Mutations in a minibinder against a MarR family regulator

The target was a DNA-binding MarR family transcriptional regulator from Actinomycetes.

Target sequence: MTEPRFDELIHAPTRLSLVALLAPADAVEFGYLREQLGLSDSALSKQISALGAAGYVNVHKENRGRGIRRTWVVLTDAGLTAFDGHVAALNQIVARARPAGLGATADPVPAPGADGPDPPSRRPG

Starting binder sequence: MEEEEEDDEEEFEKILRILKRILRLFRYAMKHPGFTKNPRGGREYFRYWMRRLRRILRRARRARRD

Predicted structure:
């Protein structure tokens, strides 16, 4: 069970996109990230360094011989946990945007037309 | 005009845009596997996140349409 935890570092627009590209794959090539994010090498490196300082990513360089190098950006377990918690926090905020919502997994009213046995007695306004 | 309520709606819309962007990036990553390396259950992990994000977006859409 992932506990909601809003993460300011991940919430920044460029870093959010960067982590979102990393999360499903665990490792992504630097050039791919650069193209998708529309960043210069230095700007991308700066974003990766910020995540690395928090322990959220690692960089792995792979030598393929003949002077060819690939640079892989890897989301750590801590980074994945932080991303998962951040997404859960965003979901919690969405639930609270309605007056009835409280807390992260608080149930909304039952599905439309449902004769659900769940009484909404503890759903604040 | 109630600026406090408009600020809440603006924040809600911003979060929706962020979640949609995440979903689009996941779809793009699935289409271009040659640029990614996934040592563990990559396709299943994509499916997990896609399902989760769709659920969040569905709840967000419902919450907005009061």
């Amino acid at each position: 069970m992932t506990e909601p935890r809003f993460d300011e570092l991940i919430h920044a627009p460029t870093r959010l996109s960067l982590v979102a590209l990393l999360a499903p794959a665990d490792a992504v090539e630097f050039g791919y990230l650069r193209e998708q994010l529309g960043l210069s090498d230095s700007a991308l490196s700066k974003q990766i360094s910020a995540l690395g300082a928090a322990g959220y990513v690692n960089v792995h360089k792979e030598n393929r011989g003949r002077g060819i190098r690939r640079t892989w950006v890897v989301l750590t377990d801590a980074g994945l946990t932080a991303f998962d918690g951040h997404v859960a926090a965003l979901n919690q905020i969405v639930a609270r945007a309605r007056p009835a919502g409280l807390g992260a997994t608080a149930d909304p009213v039952p599905a439309p037309g449902a004769d659900g046995p769940d009484p909404p007695s503890r759903r604040p306004g | 005009m109630e600026e406090e309520e408009e600020d809440d709606e603006e924040e809600f819309e911003k979060i929706l845009r962020i979640l949609k962007r995440i979903l689009r990036l996941f779809r793009y990553a699935m289409k271009h596997p040659g640029f990614t390396k996934n040592p563990r259950g990559g396709r299943e992990y994509f499916r997990y996140w896609m399902r989760r994000l769709r659920r969040i977006l569905r709840r967000a859409r419902r919450a907005r349409r009061d």

All structures and binding changes were computed by a predictive model, not measured.

Round 1 applied N38->L/W49->I/R62->E to the starting binder, the first parent, whose contacts were unknown because it could not be placed reliably on the target. Given these mutations, the variant was expected to fall short of the parent in binding. Its own position was also uncertain, leaving the loss unexplained.

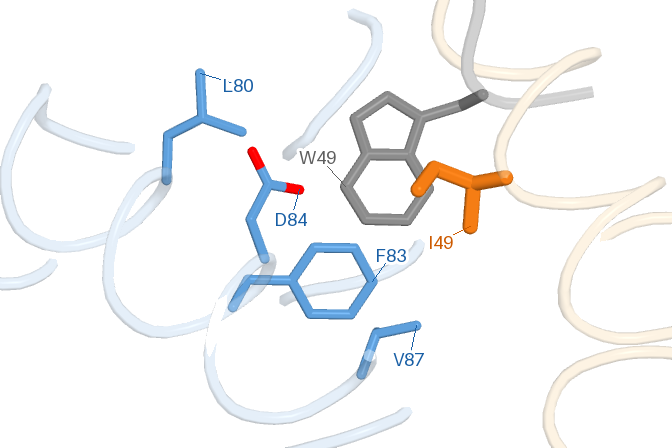
W49->I near target F83, D84 and V87, with the old side chain gray, the new one orange and target residues blue. These views use one predicted model apiece and draw its polar contacts as dashes; the text follows the consensus of the predictions, so the two can differ.

Round 2 made I22->V/L25->F in the first helix and L53->R in the second. Per the model, the set probably lowered affinity. It put a charge in place of a hydrophobic residue, but no dependable complex emerged to show whether that mattered.

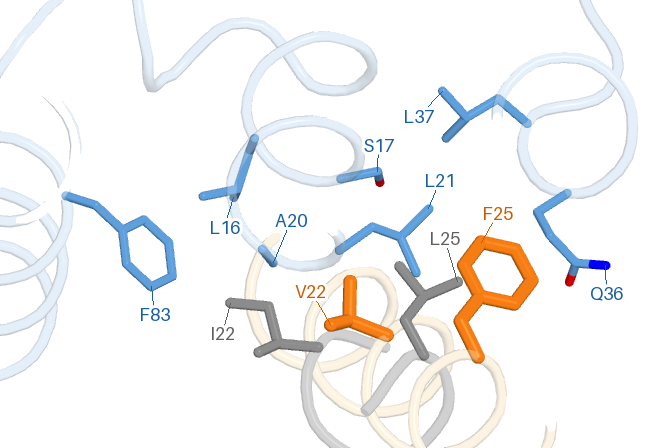
L25->F and I22->V near target L16, A20, L21 and Q36.

Round 3 introduced I18->E/I22->R/F35->L, charging two first-helix positions and shrinking a loop residue. Versus the parent, the variant was predicted to bind worse. Its contacts remained unresolved.

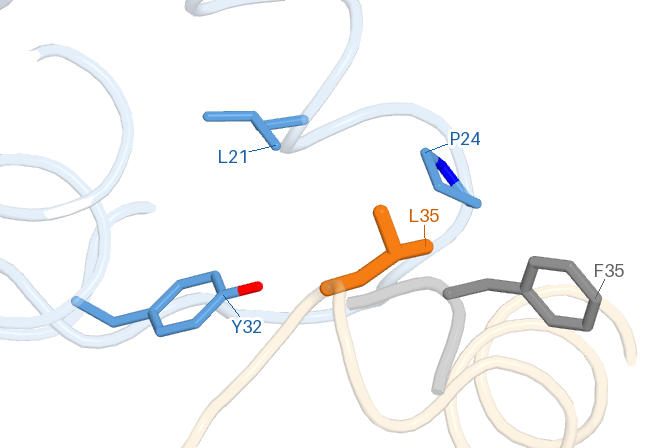
F35->L near target L21, P24 and Y32.

Round 4 combined L25->S/F26->V in the first helix with K37->I in the loop. With these mutations, the modelled complex was less stable. Again, no trustworthy structure was available to explain why.

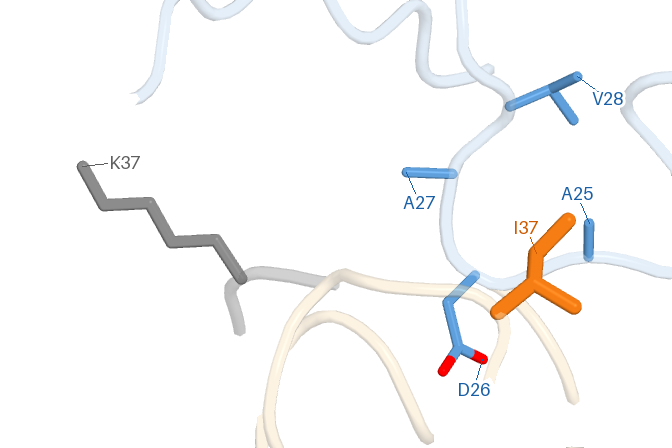
K37->I near target A25, D26, A27 and V28.

Round 5 removed a charged loop side chain with R40->G. This was a predicted non-event for binding. The binder still had no settled position, and the parent was retained.

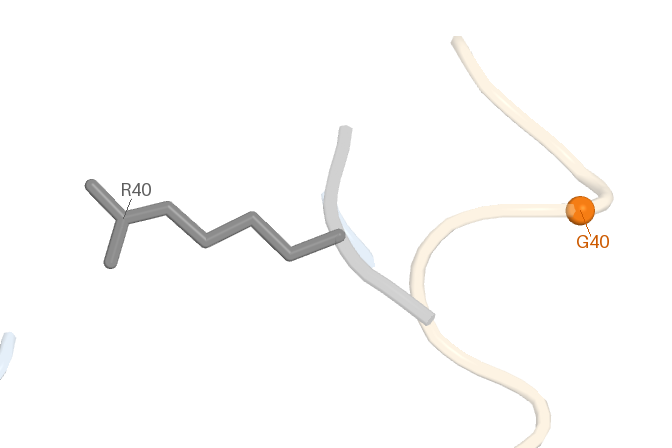
R40->G, with no target residue close enough to be drawn.

Round 6 tested Y28->F/A29->S/F35->M around the junction of first helix and loop. The variant was expected to roughly equal the parent in binding. Contacts did appear: F28 lay against target Y32 and Q36, while S29 hydrogen-bonded to target Y32 and M35 leaned on it. They brought no clear advantage, and the set was dropped.

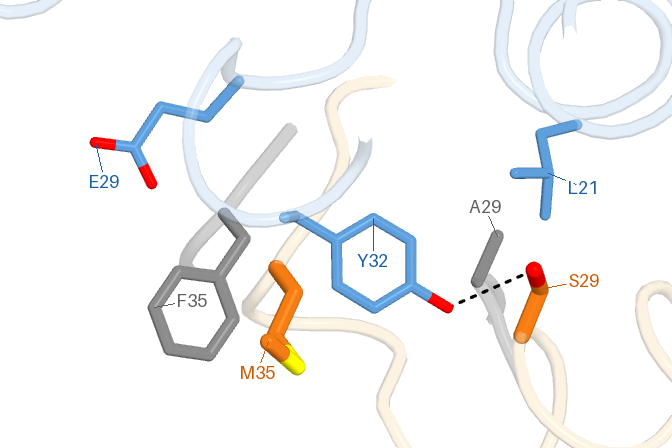
F35->M and A29->S near target L21, E29 and Y32.

Round 7 made D8->F/Y28->T/R40->G, at both ends of the first helix and in the loop. Per the model, this probably boosted affinity greatly, and the variant became the parent. The binder now had a defined position, with F8 against target A97, T28 grazing target Q36 and G40 making no lasting contact. An aromatic ring plausibly suited the nonpolar alanine better than aspartate had. R40->G alone had done little, but the separate contributions could not be resolved.

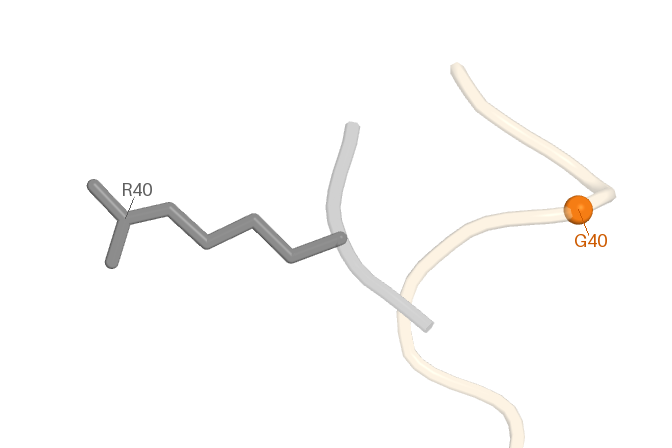
R40->G in the round 7 variant, with no target residue close enough to be drawn.

Round 8 introduced E11->H/G34->Y/R62->H. Binder E11 had hydrogen-bonded to target H11, loop residue G34 had formed a backbone hydrogen bond with target E29, and R62 had no regular partner. Versus the parent, predicted binding was far worse, and the binder could no longer be placed reliably. Losing the glutamate's bond or the glycine's flexibility may have been responsible.

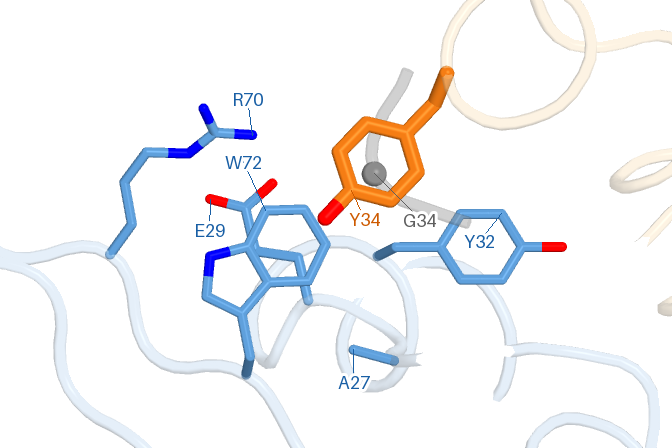
G34->Y on the parent's pose, near target A27, E29, Y32 and W72.

Round 9 tested K14->L/F46->S/A63->I. These residues had rested against target P13, P24 and A97, respectively. With the mutations, the complex was computed to be less stable. L14 lost contact, S46 only brushed target P24, and I63 grazed target R98. The binder shifted, bringing its I15 and L16 to target V94 but breaking the E11 bond. Serine was probably a poor substitute for a ring against proline, although it was not tested alone.

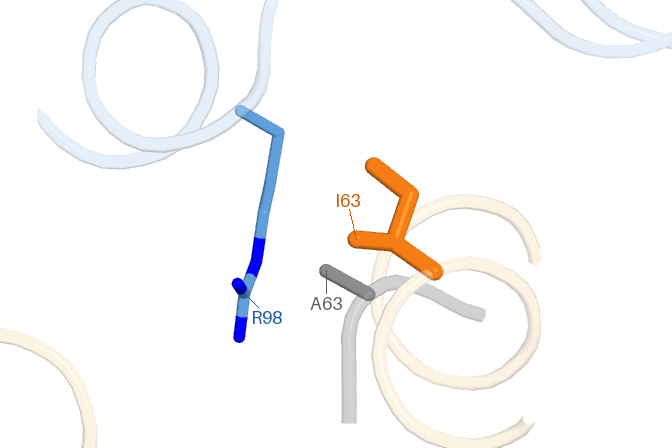
A63->I near target R98.

Round 10 applied R21->I/L53->I/R62->H. R21 had hydrogen-bonded to the backbone of target L37, L53 had lain against target V87, and R62 had been free of regular contacts. The set amounted to a large predicted loss for binding, with no credible placement. Isoleucine could not supply the arginine's hydrogen bond, one possible cause among the three changes.

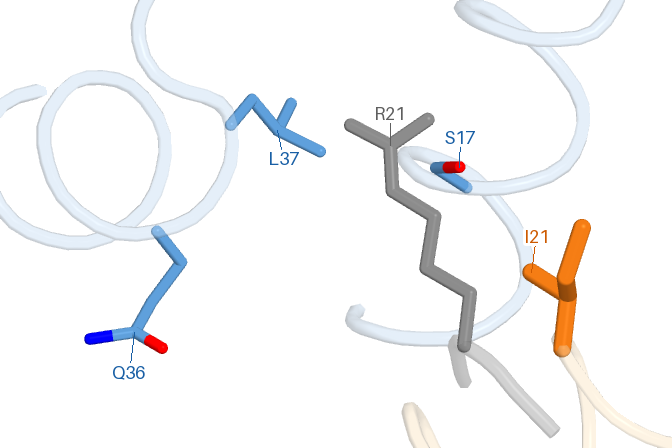
R21->I near target S17, Q36 and L37.

Round 11 made L25->Y/T36->N/G42->F. L25 had sat against target L21 and Q36. In the loop, T36 had hydrogen-bonded to target D26 and G42 had skimmed target P24. The variant was expected to fall far short of the parent in binding, and its position became uncertain. Two added rings may have crowded this part of the interface.

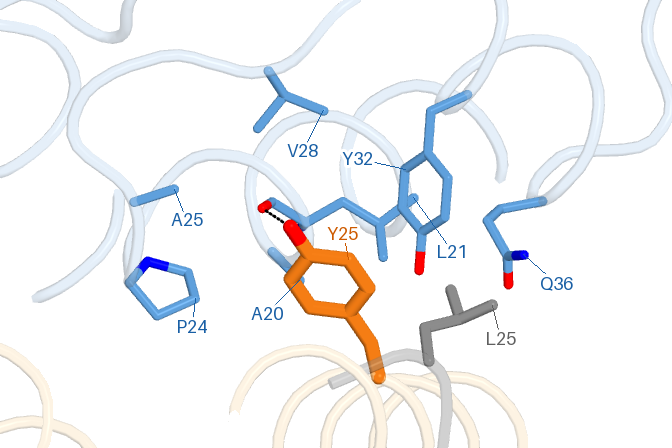
L25->Y near target A20, L21, Y32 and Q36.

Round 12 tested R52->A in the second helix. The arginine had formed a salt bridge with target D84, hydrogen-bonded to its backbone and lain along target V87. Per the model, the mutation probably lowered affinity sharply. A52 reached no partner, and the binder moved, losing contacts of its E11, I18 and R21 on the other helix. The arginine thus appeared to anchor the whole arrangement.

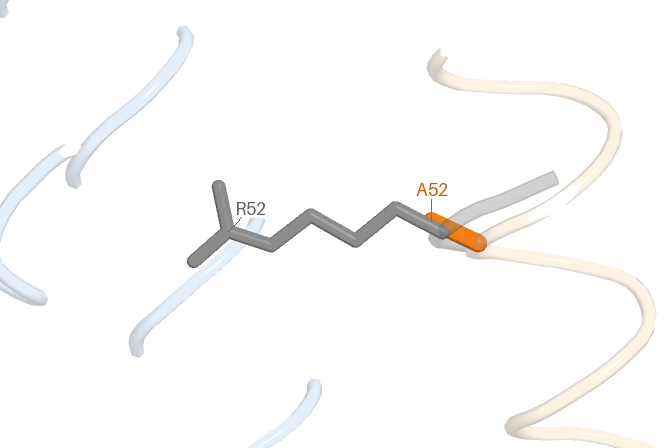
R52->A, with no target residue close enough to be drawn.

Round 13 placed a polar side chain at the same site beside target D84, with R52->N. Versus the parent, the variant was predicted to bind far worse. N52 only brushed target N91, and the binder slid, shedding the same first-helix contacts. Polarity evidently did not replace the arginine's length and charge.

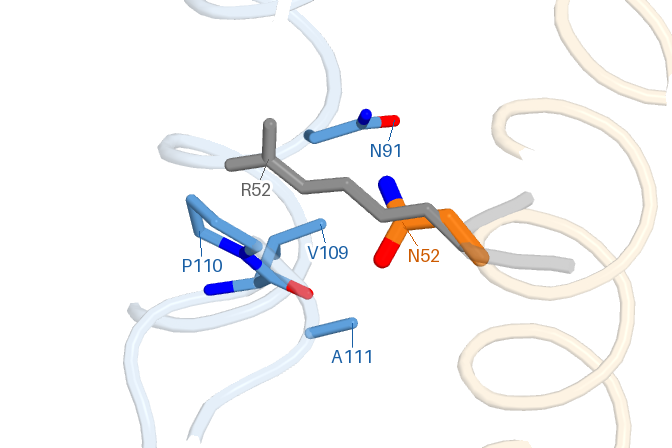
R52->N near target N91, V109 and P110.

Round 14 introduced I18->L/R52->Y/I56->F. I18 had touched target P13 and L16, R52 had held target D84, and I56 had met target N91 and V94. With these mutations, the modelled complex was much less stable. L18 kept only target L16, F56 retained its partners, and Y52 hydrogen-bonded to target N91 and touched target V109 and P110 in a shifted pose. As in the previous two rounds, the missing salt bridge was a likely cause.

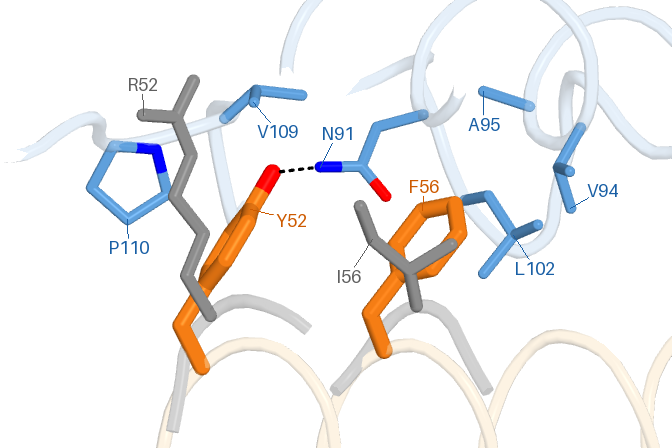
R52->Y and I56->F near target N91, V94, V109 and P110.

Round 15 made D66->Q at the binder's C-terminus, where the aspartate had no consistent partner. This was a predicted gain for binding, and the variant became the parent. Q66 had no consistent partner either. Elsewhere, binder I22 gained contact with target L16 and the backbone of binder A29 hydrogen-bonded to target Y32, while R21 eased away from target L37. No direct contact explained the gain.

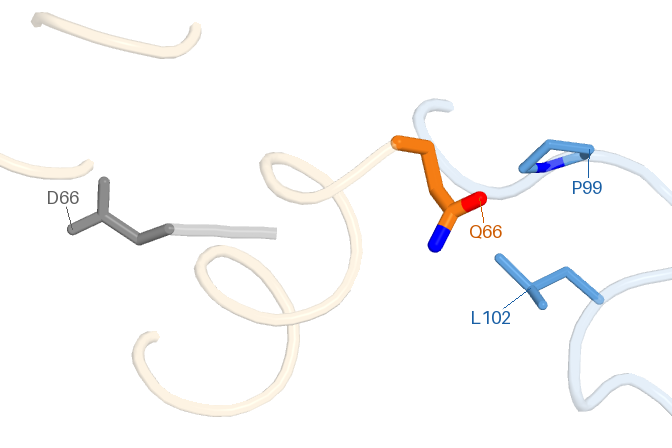
D66->Q near target P99 and L102.

Round 16 tested W49->I alone. This second-helix tryptophan had spanned target A23, P24, F83, D84 and V87. Given the mutation, the variant was expected to fall far short of the parent in binding. I49 reached only target F83, and binder F35 lost its backbone bond to target E29, despite some new contacts elsewhere. In this parent, the smaller side chain probably left too much of the patch uncovered.

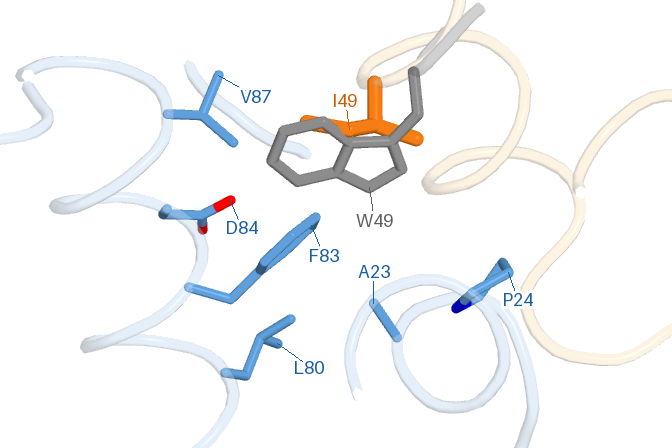
W49->I near target A23, P24, F83, D84 and V87.

Round 17 applied R21->F to an arginine that now only grazed target S17 and L37. Per the model, affinity probably fell steeply, and the binder's position became uncertain. The parent's slight contacts did not account for so large an effect, although the result agreed with round 10 in suggesting that hydrophobic residues suited this position poorly.

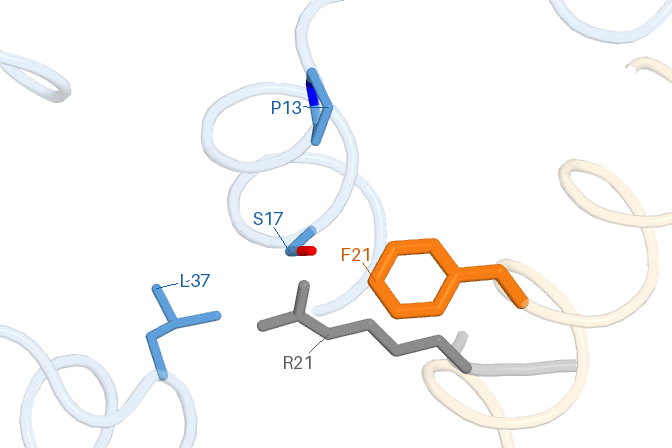
R21->F near target P13, S17 and L37.

Round 18 combined F26->L/G41->F/W49->I. F26 had lain against target A20 and P24, G41 had no lasting contact, and W49 had covered the patch from target A23 to V87. Versus the parent, the variant was predicted to bind better, and it was kept. L26 met target L21 and P24, F41 spread over target P24, A25 and D26, and I49 again reached only target F83. Binder F35 also gained contact with target L21 and P24. Since W49->I alone had been costly, one or both of its companions apparently compensated, perhaps by covering the surface around target P24 from the loop.

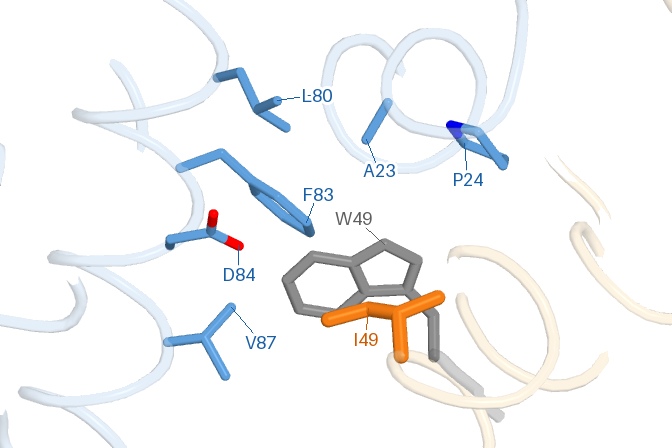
W49->I in the round 18 variant, near target A23, P24, F83, D84 and V87.

The round 18 variant was the best overall, with a confidently modelled interface and predicted binding far better than that of the start. It carried D8->F/F26->L/Y28->T/R40->G/G41->F/W49->I/D66->Q.

Final binder sequence: MEEEEEDFEEEFEKILRILKRILRLLRTAMKHPGFTKNPGFGREYFRYIMRRLRRILRRARRARRQ

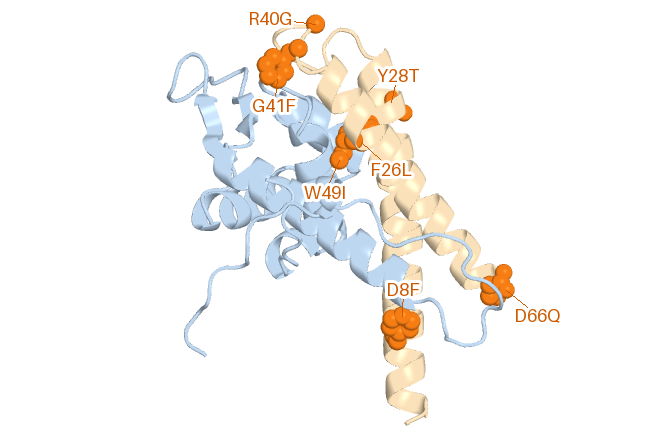
The final complex, with the target pale blue, the binder pale orange and side chains that differ from the start as orange spheres.

Overall, the predictions favored a broad hydrophobic face held by a few polar anchors. On the binder's first helix, F8, F12 and I15 covered target L90, I93, V94 and A97, while I18, I22, L25 and L26 followed the target from P13 to P24. Aromatic binder residues F35, F41, Y45 and F46 gathered around target P24, and aliphatic I49, L53 and I56 met target F83, V87 and V94. The best-supported anchor was a long, positive side chain at binder position 52, paired with target D84. Binder E11, Y45, R59 and R62 added polar links to target H11, D84, N91 and D107, and the loop backbone bonded to target D26.

The predictions disfavored replacing binder R52, putting a hydrophobic residue at position 21, and shrinking W49 without added coverage around target P24. Bulky residues at binder positions 25, 34 and 42 also warranted caution, although they were tested only alongside other mutations.